# Minibinder variants against an XRE family transcriptional regulator

The target was an XRE family transcriptional regulator from Geobacteraceae.

Target sequence: MKEVREEEIEEAAVIDSGGNVFADLGLPDAEELLAKSAIAVKINQILDKRHLSQTEAAALLGITQPKVSMIQHGKLRGFSLEKLCNLLTLLGHDVDIAIRETKKGGVGHMRVVNA

Starting binder sequence: GFKFLKITKKQAKRALKKLGVPKELYRDDDPPFTFIQQNKKGQIEVLLHIDKKKKIYYLAMPDSPDTLKRMNNFLRSIEGIEVEEDDFDDEDDQ

The two are predicted to dock like this:
């Protein structure tokens, strides 16, 4: 007498994020991970629009095919922000870094803007 | 914002296969894994978090009025996917 109700998700089983999914997971460097994910999303968008296979992307980007696969699946902990930005430049994109004084004072924040 | 859903180990294995994540990306690594699927516009549709050491698995999707419906549809779409024993480090199989 087993009844499977895959379509029934109770509201109590769903946890709302506080704006940074990595912080809610308790991961260290959550702001950096969120920034990396934003850059990776852009990289993947460019690769998809150019219809590059993983092998073709690897050759263009000067990295191994497994590393292309990591970026395409969002496994980003092994990549620095610097490395990901360099990949964007290899894909013909300029990366501008803007630094602003934080409005509220205290410790500033890191984020990537403009998809 | 994102909404989280705690999922089972079997659901996580099925989700990895559905997302097309190669086994070499989650085999043998110690740290928690986070995988992202994006749509053709570059927007994140699905985030899958796997912590094999803590045995905690999350499905996350962008928060919207239809997020619960999309989570249900995703879970339904993976329900019949066959998974292999060596997809994870599997200490709970003993």
């Amino acid at each position: 007498m087993k009844e499977v109700r895959e379509e029934e998700i109770e509201e109590a089983a769903v946890i709302d994020s506080g704006g940074n999914v990595f912080a809610d997971l308790g991961l260290p460097d959550a702001e950096e991970l969120l920034a990396k994910s934003a850059i990776a999303v852009k990289i993947n968008q460019i690769l998809d629009k150019r219809h590059l296979s993983q092998t073709e992307a690897a050759a263009l980007l000067g990295i191994t095919q497994p590393k292309v696969s990591m970026i395409q699946h969002g496994k980003l902990r092994g990549f620095s922000l610097e490395k990901l930005c360099n990949l964007l430049t290899l894909l013909g994109h300029d990366v501008d870094i803007a630094i602003r004084e934080t409005k509220k004072g205290g410790v500033g924040h890191m984020r990537v803007v403009n998809a | 914002g994102f909404k989280f859903l705690k999922i089972t180990k079997k659901q996580a294995k099925r989700a990895l296969k559905k997302l097309g994540v190669p086994k070499e990306l989650y085999r043998d690594d110690d740290p928690p894994f986070t995988f992202i699927q994006q749509n053709k516009k570059g927007q994140i549709e699905v985030l899958l978090h796997i912590d094999k050491k803590k045995k905690i698995y999350y499905l996350a999707m962008p928060d919207s009025p239809d997020t619960l419906k999309r989570m249900n549809n995703f879970l339904r779409s993976i329900e019949g996917i066959e998974v292999e024993e060596d997809d994870f480090d599997d200490e709970d199989d003993q």

All structures and binding outcomes described here were computed, and none was measured in an experiment.

## p.Phe4Ile

Phe4 lay in strand 1 of the starting binder, the first reference, which could not be placed reliably on the target. The isoleucine mutant was superior by the score and became the reference. Ile4 formed a backbone hydrogen bond with target Ile15 and packed against target Val21 and Leu25. A smaller, β-branched side chain probably suited both the strand pairing and this hydrophobic patch.

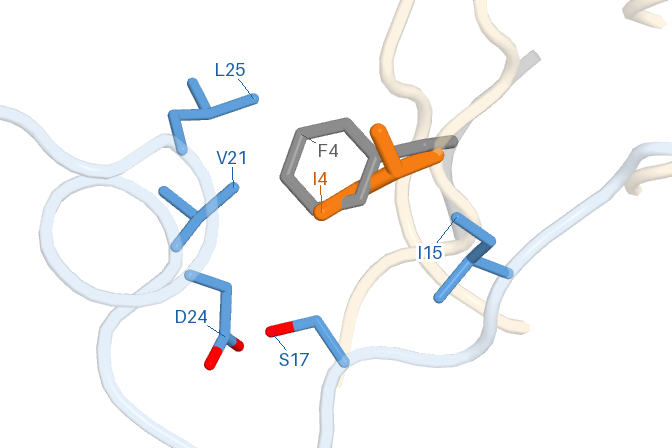
Binder change p.Phe4Ile, with the old side chain in gray, the new one in orange, and target Ile15, Val21 and Leu25 in blue. Each close-up shows one of several predicted models, with close polar atoms joined by dashes; the text goes by what most predictions agree on, which may be fewer bonds.

## p.Lys3Tyr

Binder Lys3, in strand 1, rested on target Val14 and formed a salt bridge with target Asp16. Tyrosine proved inferior by the score and was discarded. The mutant had no dependable placement, possibly because the lost charge pair had helped to hold the strand in register.

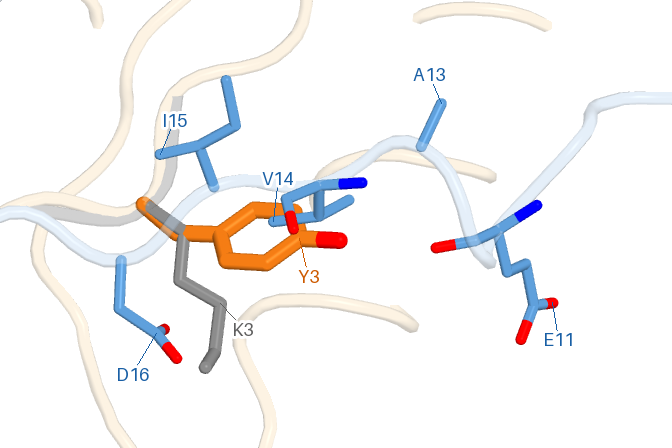
Change p.Lys3Tyr, laid onto the reference pose, with target Val14 and Asp16.

## p.Gln38Phe

In binder strand 2, Gln38 packed against target Val41 and Asn44 and hydrogen-bonded to the latter. The score did not distinguish the mutant from the reference, which was kept. Phe38 contacted target Val41 and Gly74, so nonpolar packing may have offset the lost hydrogen bond.

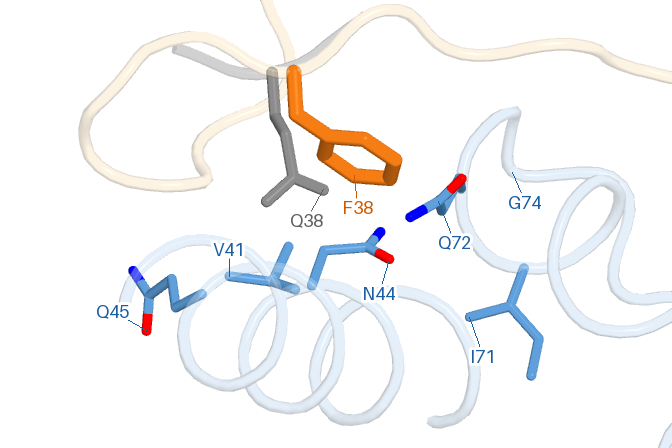
Change p.Gln38Phe with target Val41, Asn44 and Gly74.

## p.Leu5Phe/p.Arg76Lys

Binder Leu5, in strand 1, touched target Ala13 and Val14, while binder Arg76, in helix 2, formed a salt bridge with target Glu6. The double mutant was comparable by the score and was not adopted. Phe5 lay against target Ile9 and Val14, Lys76 had no persistent partner, and binder Leu68 lost contact with target Val14. The two changes may have been individually neutral or may have cancelled out.

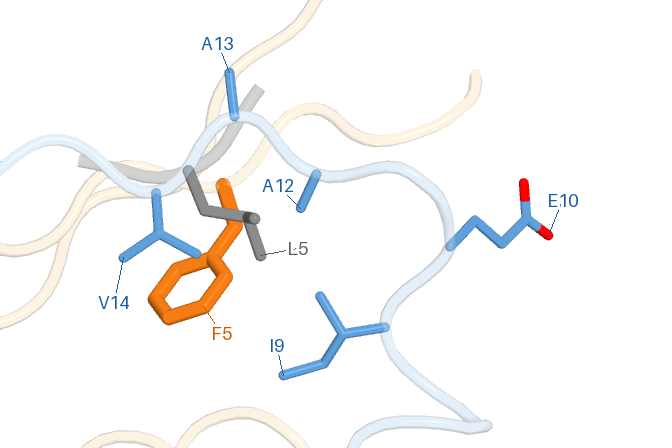
Change p.Leu5Phe with target Ile9, Ala13 and Val14.

## p.Gly1Asn/p.Ile36Val

The binder's terminal Gly1 grazed target Ser17. Its Ile36, in strand 2, made a backbone hydrogen bond with target His73 and packed against target Gly74. Changing both left the score about level, and the reference stood. Asn1 only brushed target Ser17, Gly18 and Gly19. Val36 kept the backbone bond but lost the Gly74 contact, which perhaps contributed little.

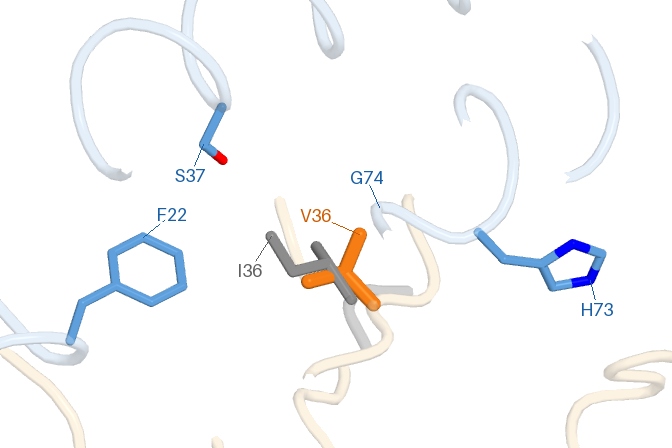
Change p.Ile36Val with target His73 and Gly74.

## p.Phe33Asp

Phe33, in binder strand 2, lay against target Lys75. By the score, aspartate was superior, and it was carried forward. Asp33 preserved that packing and added a salt bridge to the lysine. Binder Asp30 also paired with Lys75 and binder Pro31 met target Arg77, while binder Leu75 left target Ile9. A carboxylate probably complemented this basic patch better than an aromatic ring had.

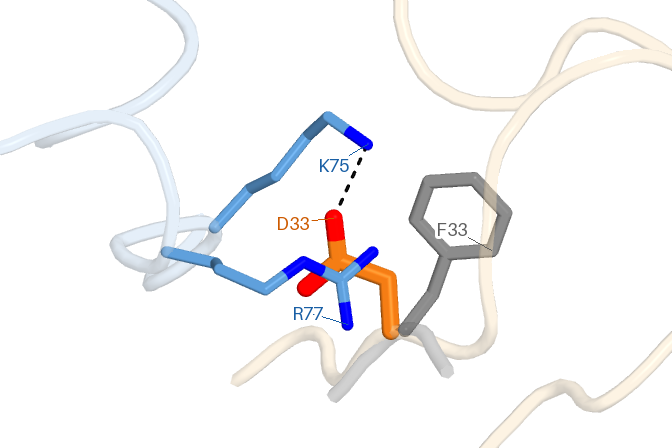
Change p.Phe33Asp with target Lys75 and Arg77.

## p.Ile4Val

In the updated reference, Ile4 of binder strand 1 contacted target Leu25. Valine was about equivalent by the score, so isoleucine stayed. Val4 showed the backbone bond to target Ile15 and packed against both Ile15 and Leu25, and binder Leu75 regained target Ile9. Either β-branched aliphatic residue appeared to fit.

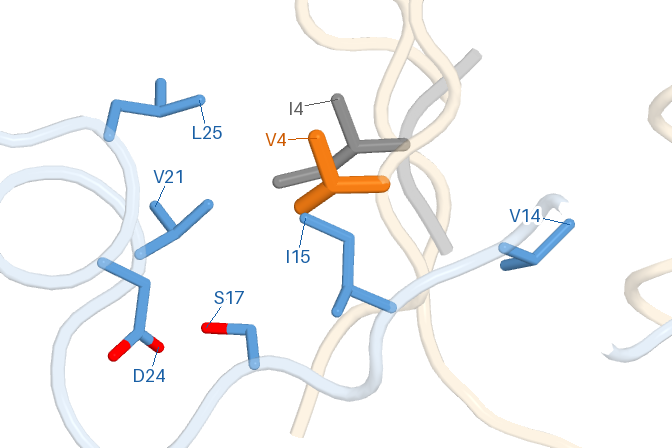
Change p.Ile4Val with target Ile15 and Leu25.

## p.Lys6Gln

Binder Lys6 belonged to strand 1 but made no lasting contact with the target. The mutant was neither superior nor inferior by the score and was set aside. Gln6 also lacked a partner, which probably explained the tolerance. The contact between binder Leu75 and target Ile9 returned here too, without evident benefit.

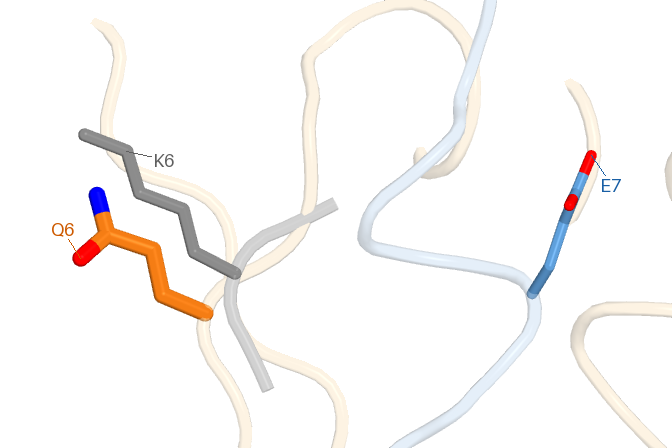
Change p.Lys6Gln with target Glu7.

## p.Pro32Ser

Pro32, in binder strand 2, hydrogen-bonded through its backbone to target Arg77. Serine gave a mutant superior by the score, which became the reference. Ser32 only skimmed Arg77, but binder Asp28 gained a salt bridge with target Lys75, and binder Leu75 again reached target Ile9. Binder Pro31 and Asp33 stopped packing against target Arg77 and Lys75, respectively. Removing the rigid proline may have let the adjoining acidic loop settle around the lysine.

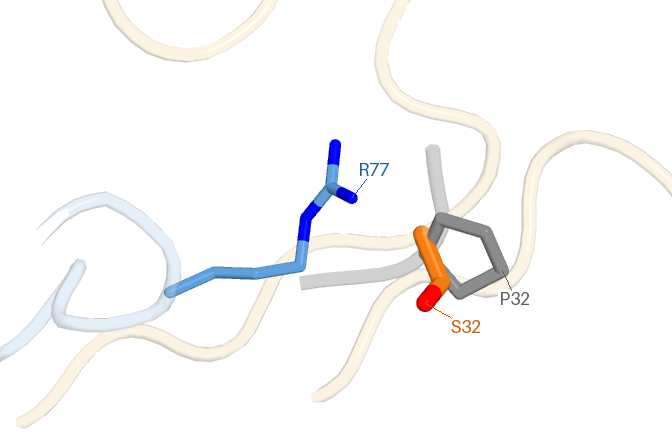
Change p.Pro32Ser with target Arg77.

## p.Gln38Arg

Gln38, in binder strand 2, now packed against target Val41 and Asn44, with hydrogen bonds to Asn44 and the Val41 backbone. The arginine mutant was inferior by the score and was dropped. Arg38 still touched Asn44, formed a salt bridge with target Asp48 and bonded to the backbone of target Gln72, but it left Val41. Because the tolerated phenylalanine had kept Val41, losing that contact was a plausible cause.

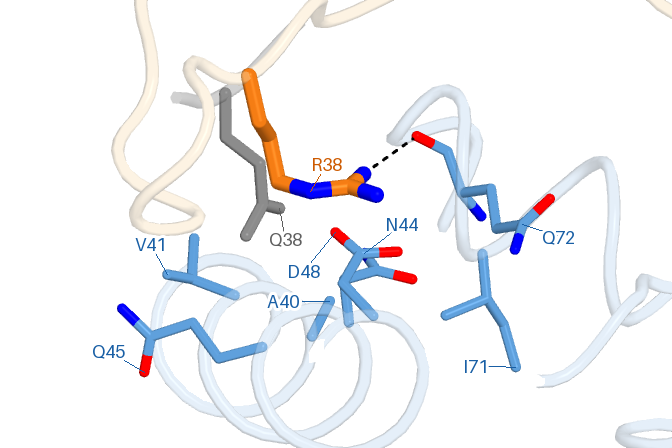
Change p.Gln38Arg with target Val41, Asn44, Asp48 and Gln72.

## p.Leu47Tyr/p.Leu75Arg

Binder Leu47, in strand 3, touched target Phe22, and binder Leu75, in helix 2, touched target Ile9. This pair of changes made no clear difference to the score and was not retained. Tyr47 contacted target Val21 as well as Phe22, and Arg75 stayed on Ile9. The nonpolar portions of both side chains may have stood in for leucine.

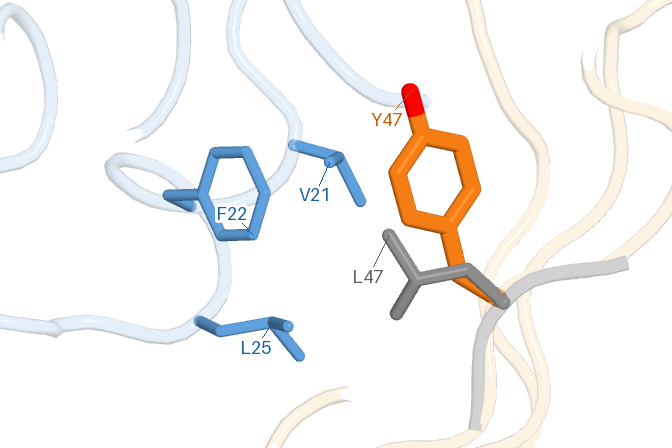
Change p.Leu47Tyr with target Val21, Phe22 and Leu25.

## p.Lys41His

From a binder loop, Lys41 made a backbone hydrogen bond to target Gln45. Histidine scored on a par with lysine, leaving the reference unchanged. His41 made the same bond, which presumably depended little on the side chain.

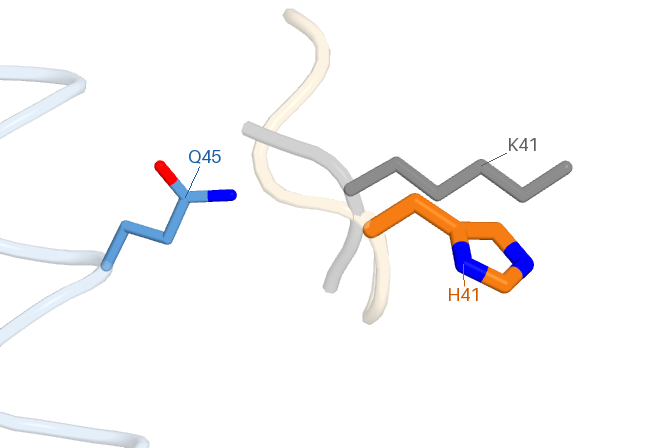
Change p.Lys41His with target Gln45.

## p.Ile36Lys

Ile36, in binder strand 2, paired with the backbone of target His73 and rested on target Gly74. Lysine was inferior by the score, and isoleucine was kept. Lys36 preserved both interactions, so the contacts did not explain the result. One possibility was the cost of placing a charge near a partly nonpolar surface.

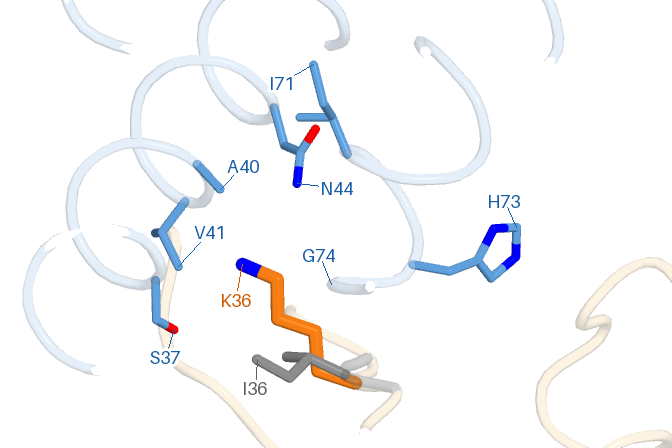
Change p.Ile36Lys with target Val41, His73 and Gly74.

## p.Phe35Leu

Binder Phe35, also in strand 2, packed against target Lys75. The score ranked the leucine mutant as inferior, and it went no further. Leu35 touched target His73 instead. The broad aromatic face may have supported the lysine side chain in a way that leucine could not.

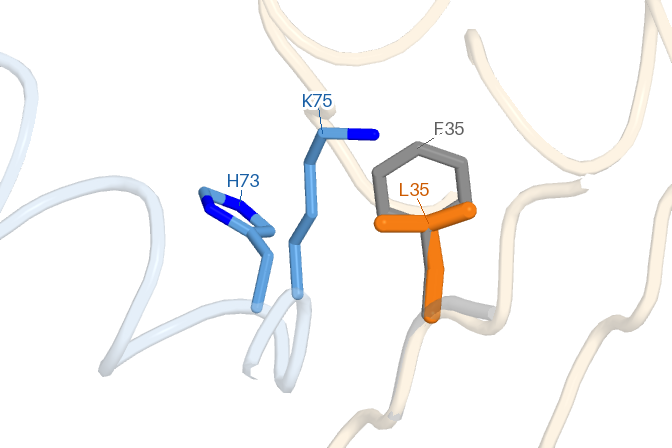
Change p.Phe35Leu with target His73 and Lys75.

## p.Pro31Asp

Pro31, in the binder loop before strand 2, made only marginal contact with target Arg77. The score was essentially unchanged with aspartate, and the reference remained. Asp31 found no stable partner, suggesting that an acid merely close to the basic patch added little.

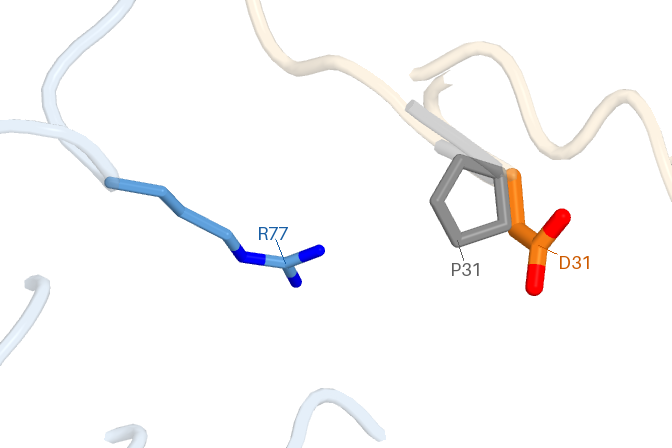
Change p.Pro31Asp with target Arg77.

## p.Leu19Met/p.Ile36Phe

Leu19, in binder helix 1, grazed target His73, while Ile36, in binder strand 2, bonded to the His73 backbone and touched target Gly74. Together the changes were superior by the score, and both entered the reference. Met19 remained marginal at His73. Phe36 kept the backbone bond and spread across target Ser37, Val41 and Gly74. This wider packing was a plausible reason, but neither change was tested alone, so the gain belonged to the pair.

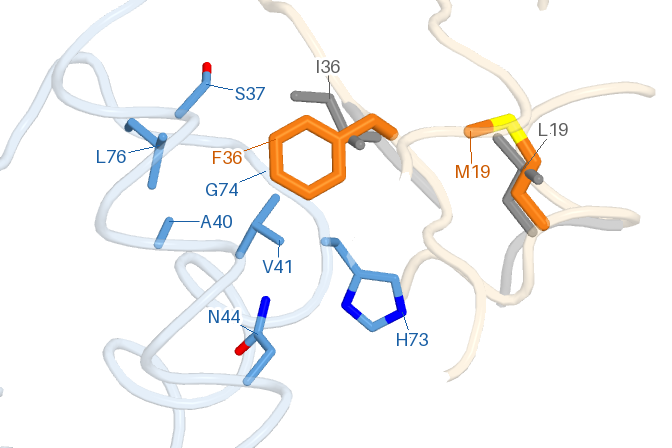
Changes p.Leu19Met/p.Ile36Phe with target Ser37, Val41, His73 and Gly74.

## p.Asp30Ile

Binder loop residue Asp30 formed a salt bridge with target Lys75. The mutant roughly matched the reference by the score and was not adopted. Ile30 scarcely reached Lys75, while binder Ser32 gained a backbone hydrogen bond to target Arg77. That bond may have compensated, or binder Asp28 and Asp33 may have supplied enough negative charge.

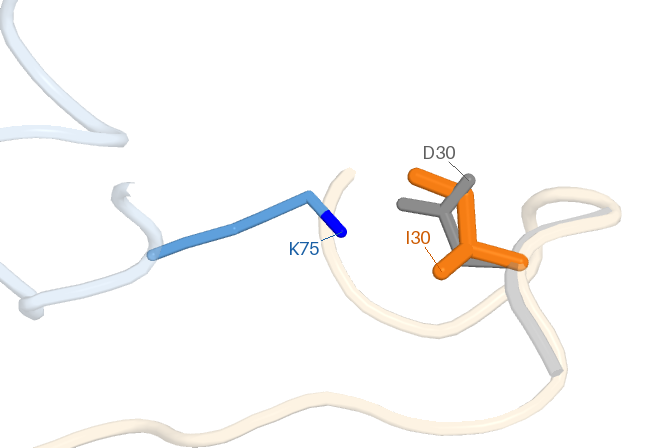
Change p.Asp30Ile with target Lys75.

## Final design: p.Phe4Ile/p.Leu19Met/p.Pro32Ser/p.Phe33Asp/p.Ile36Phe

The best design overall was the reference that carried these five changes. It was far superior to the starting binder by the score, and its interface was predicted with confidence.

Final binder sequence: GFKILKITKKQAKRALKKMGVPKELYRDDDPSDTFFQQNKKGQIEVLLHIDKKKKIYYLAMPDSPDTLKRMNNFLRSIEGIEVEEDDFDDEDDQ

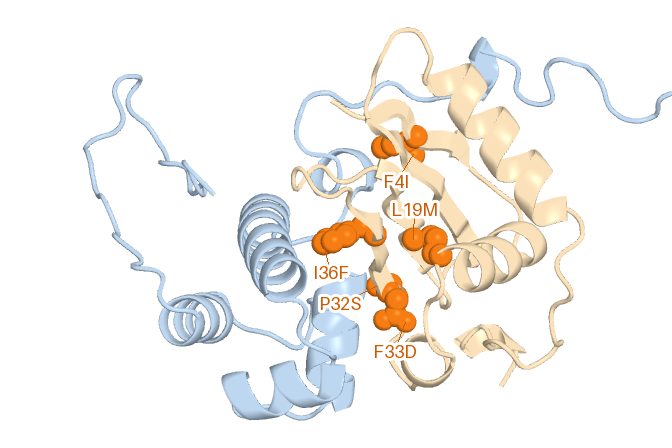
The whole final complex, with the target in pale blue, the binder in pale orange and the side chains that differ from the start as orange spheres.

## What the predictions favored

The predictions favored a binder that paired two strands with the target's backbone. In strand 1, binder Phe2 and Ile4 bonded to target Ser17 and Ile15, respectively. Position 4 suited isoleucine or valine against target Leu25, and position 3 suited lysine opposite target Asp16. Binder Leu47, His49 and Tyr58 added packing on the patch formed by target Phe22, Leu25 and Leu27.

In strand 2, binder position 36 bonded to the backbone of target His73, and phenylalanine there, introduced together with Met19, was preferred. Binder position 38 accepted glutamine or phenylalanine, both of which stayed on target Val41. Around target Lys75, the favored arrangement combined an aromatic ring at binder position 35, aspartate at 33 and serine rather than proline at 32, with binder Asp28 and Asp30 providing further salt bridges.

Binder positions 6, 30, 31 and 41 each tolerated the one replacement tried. The predictions disfavored phenylalanine at binder positions 4 and 33, tyrosine at 3, leucine at 35, lysine at 36 and arginine at 38, the last despite its new salt bridge.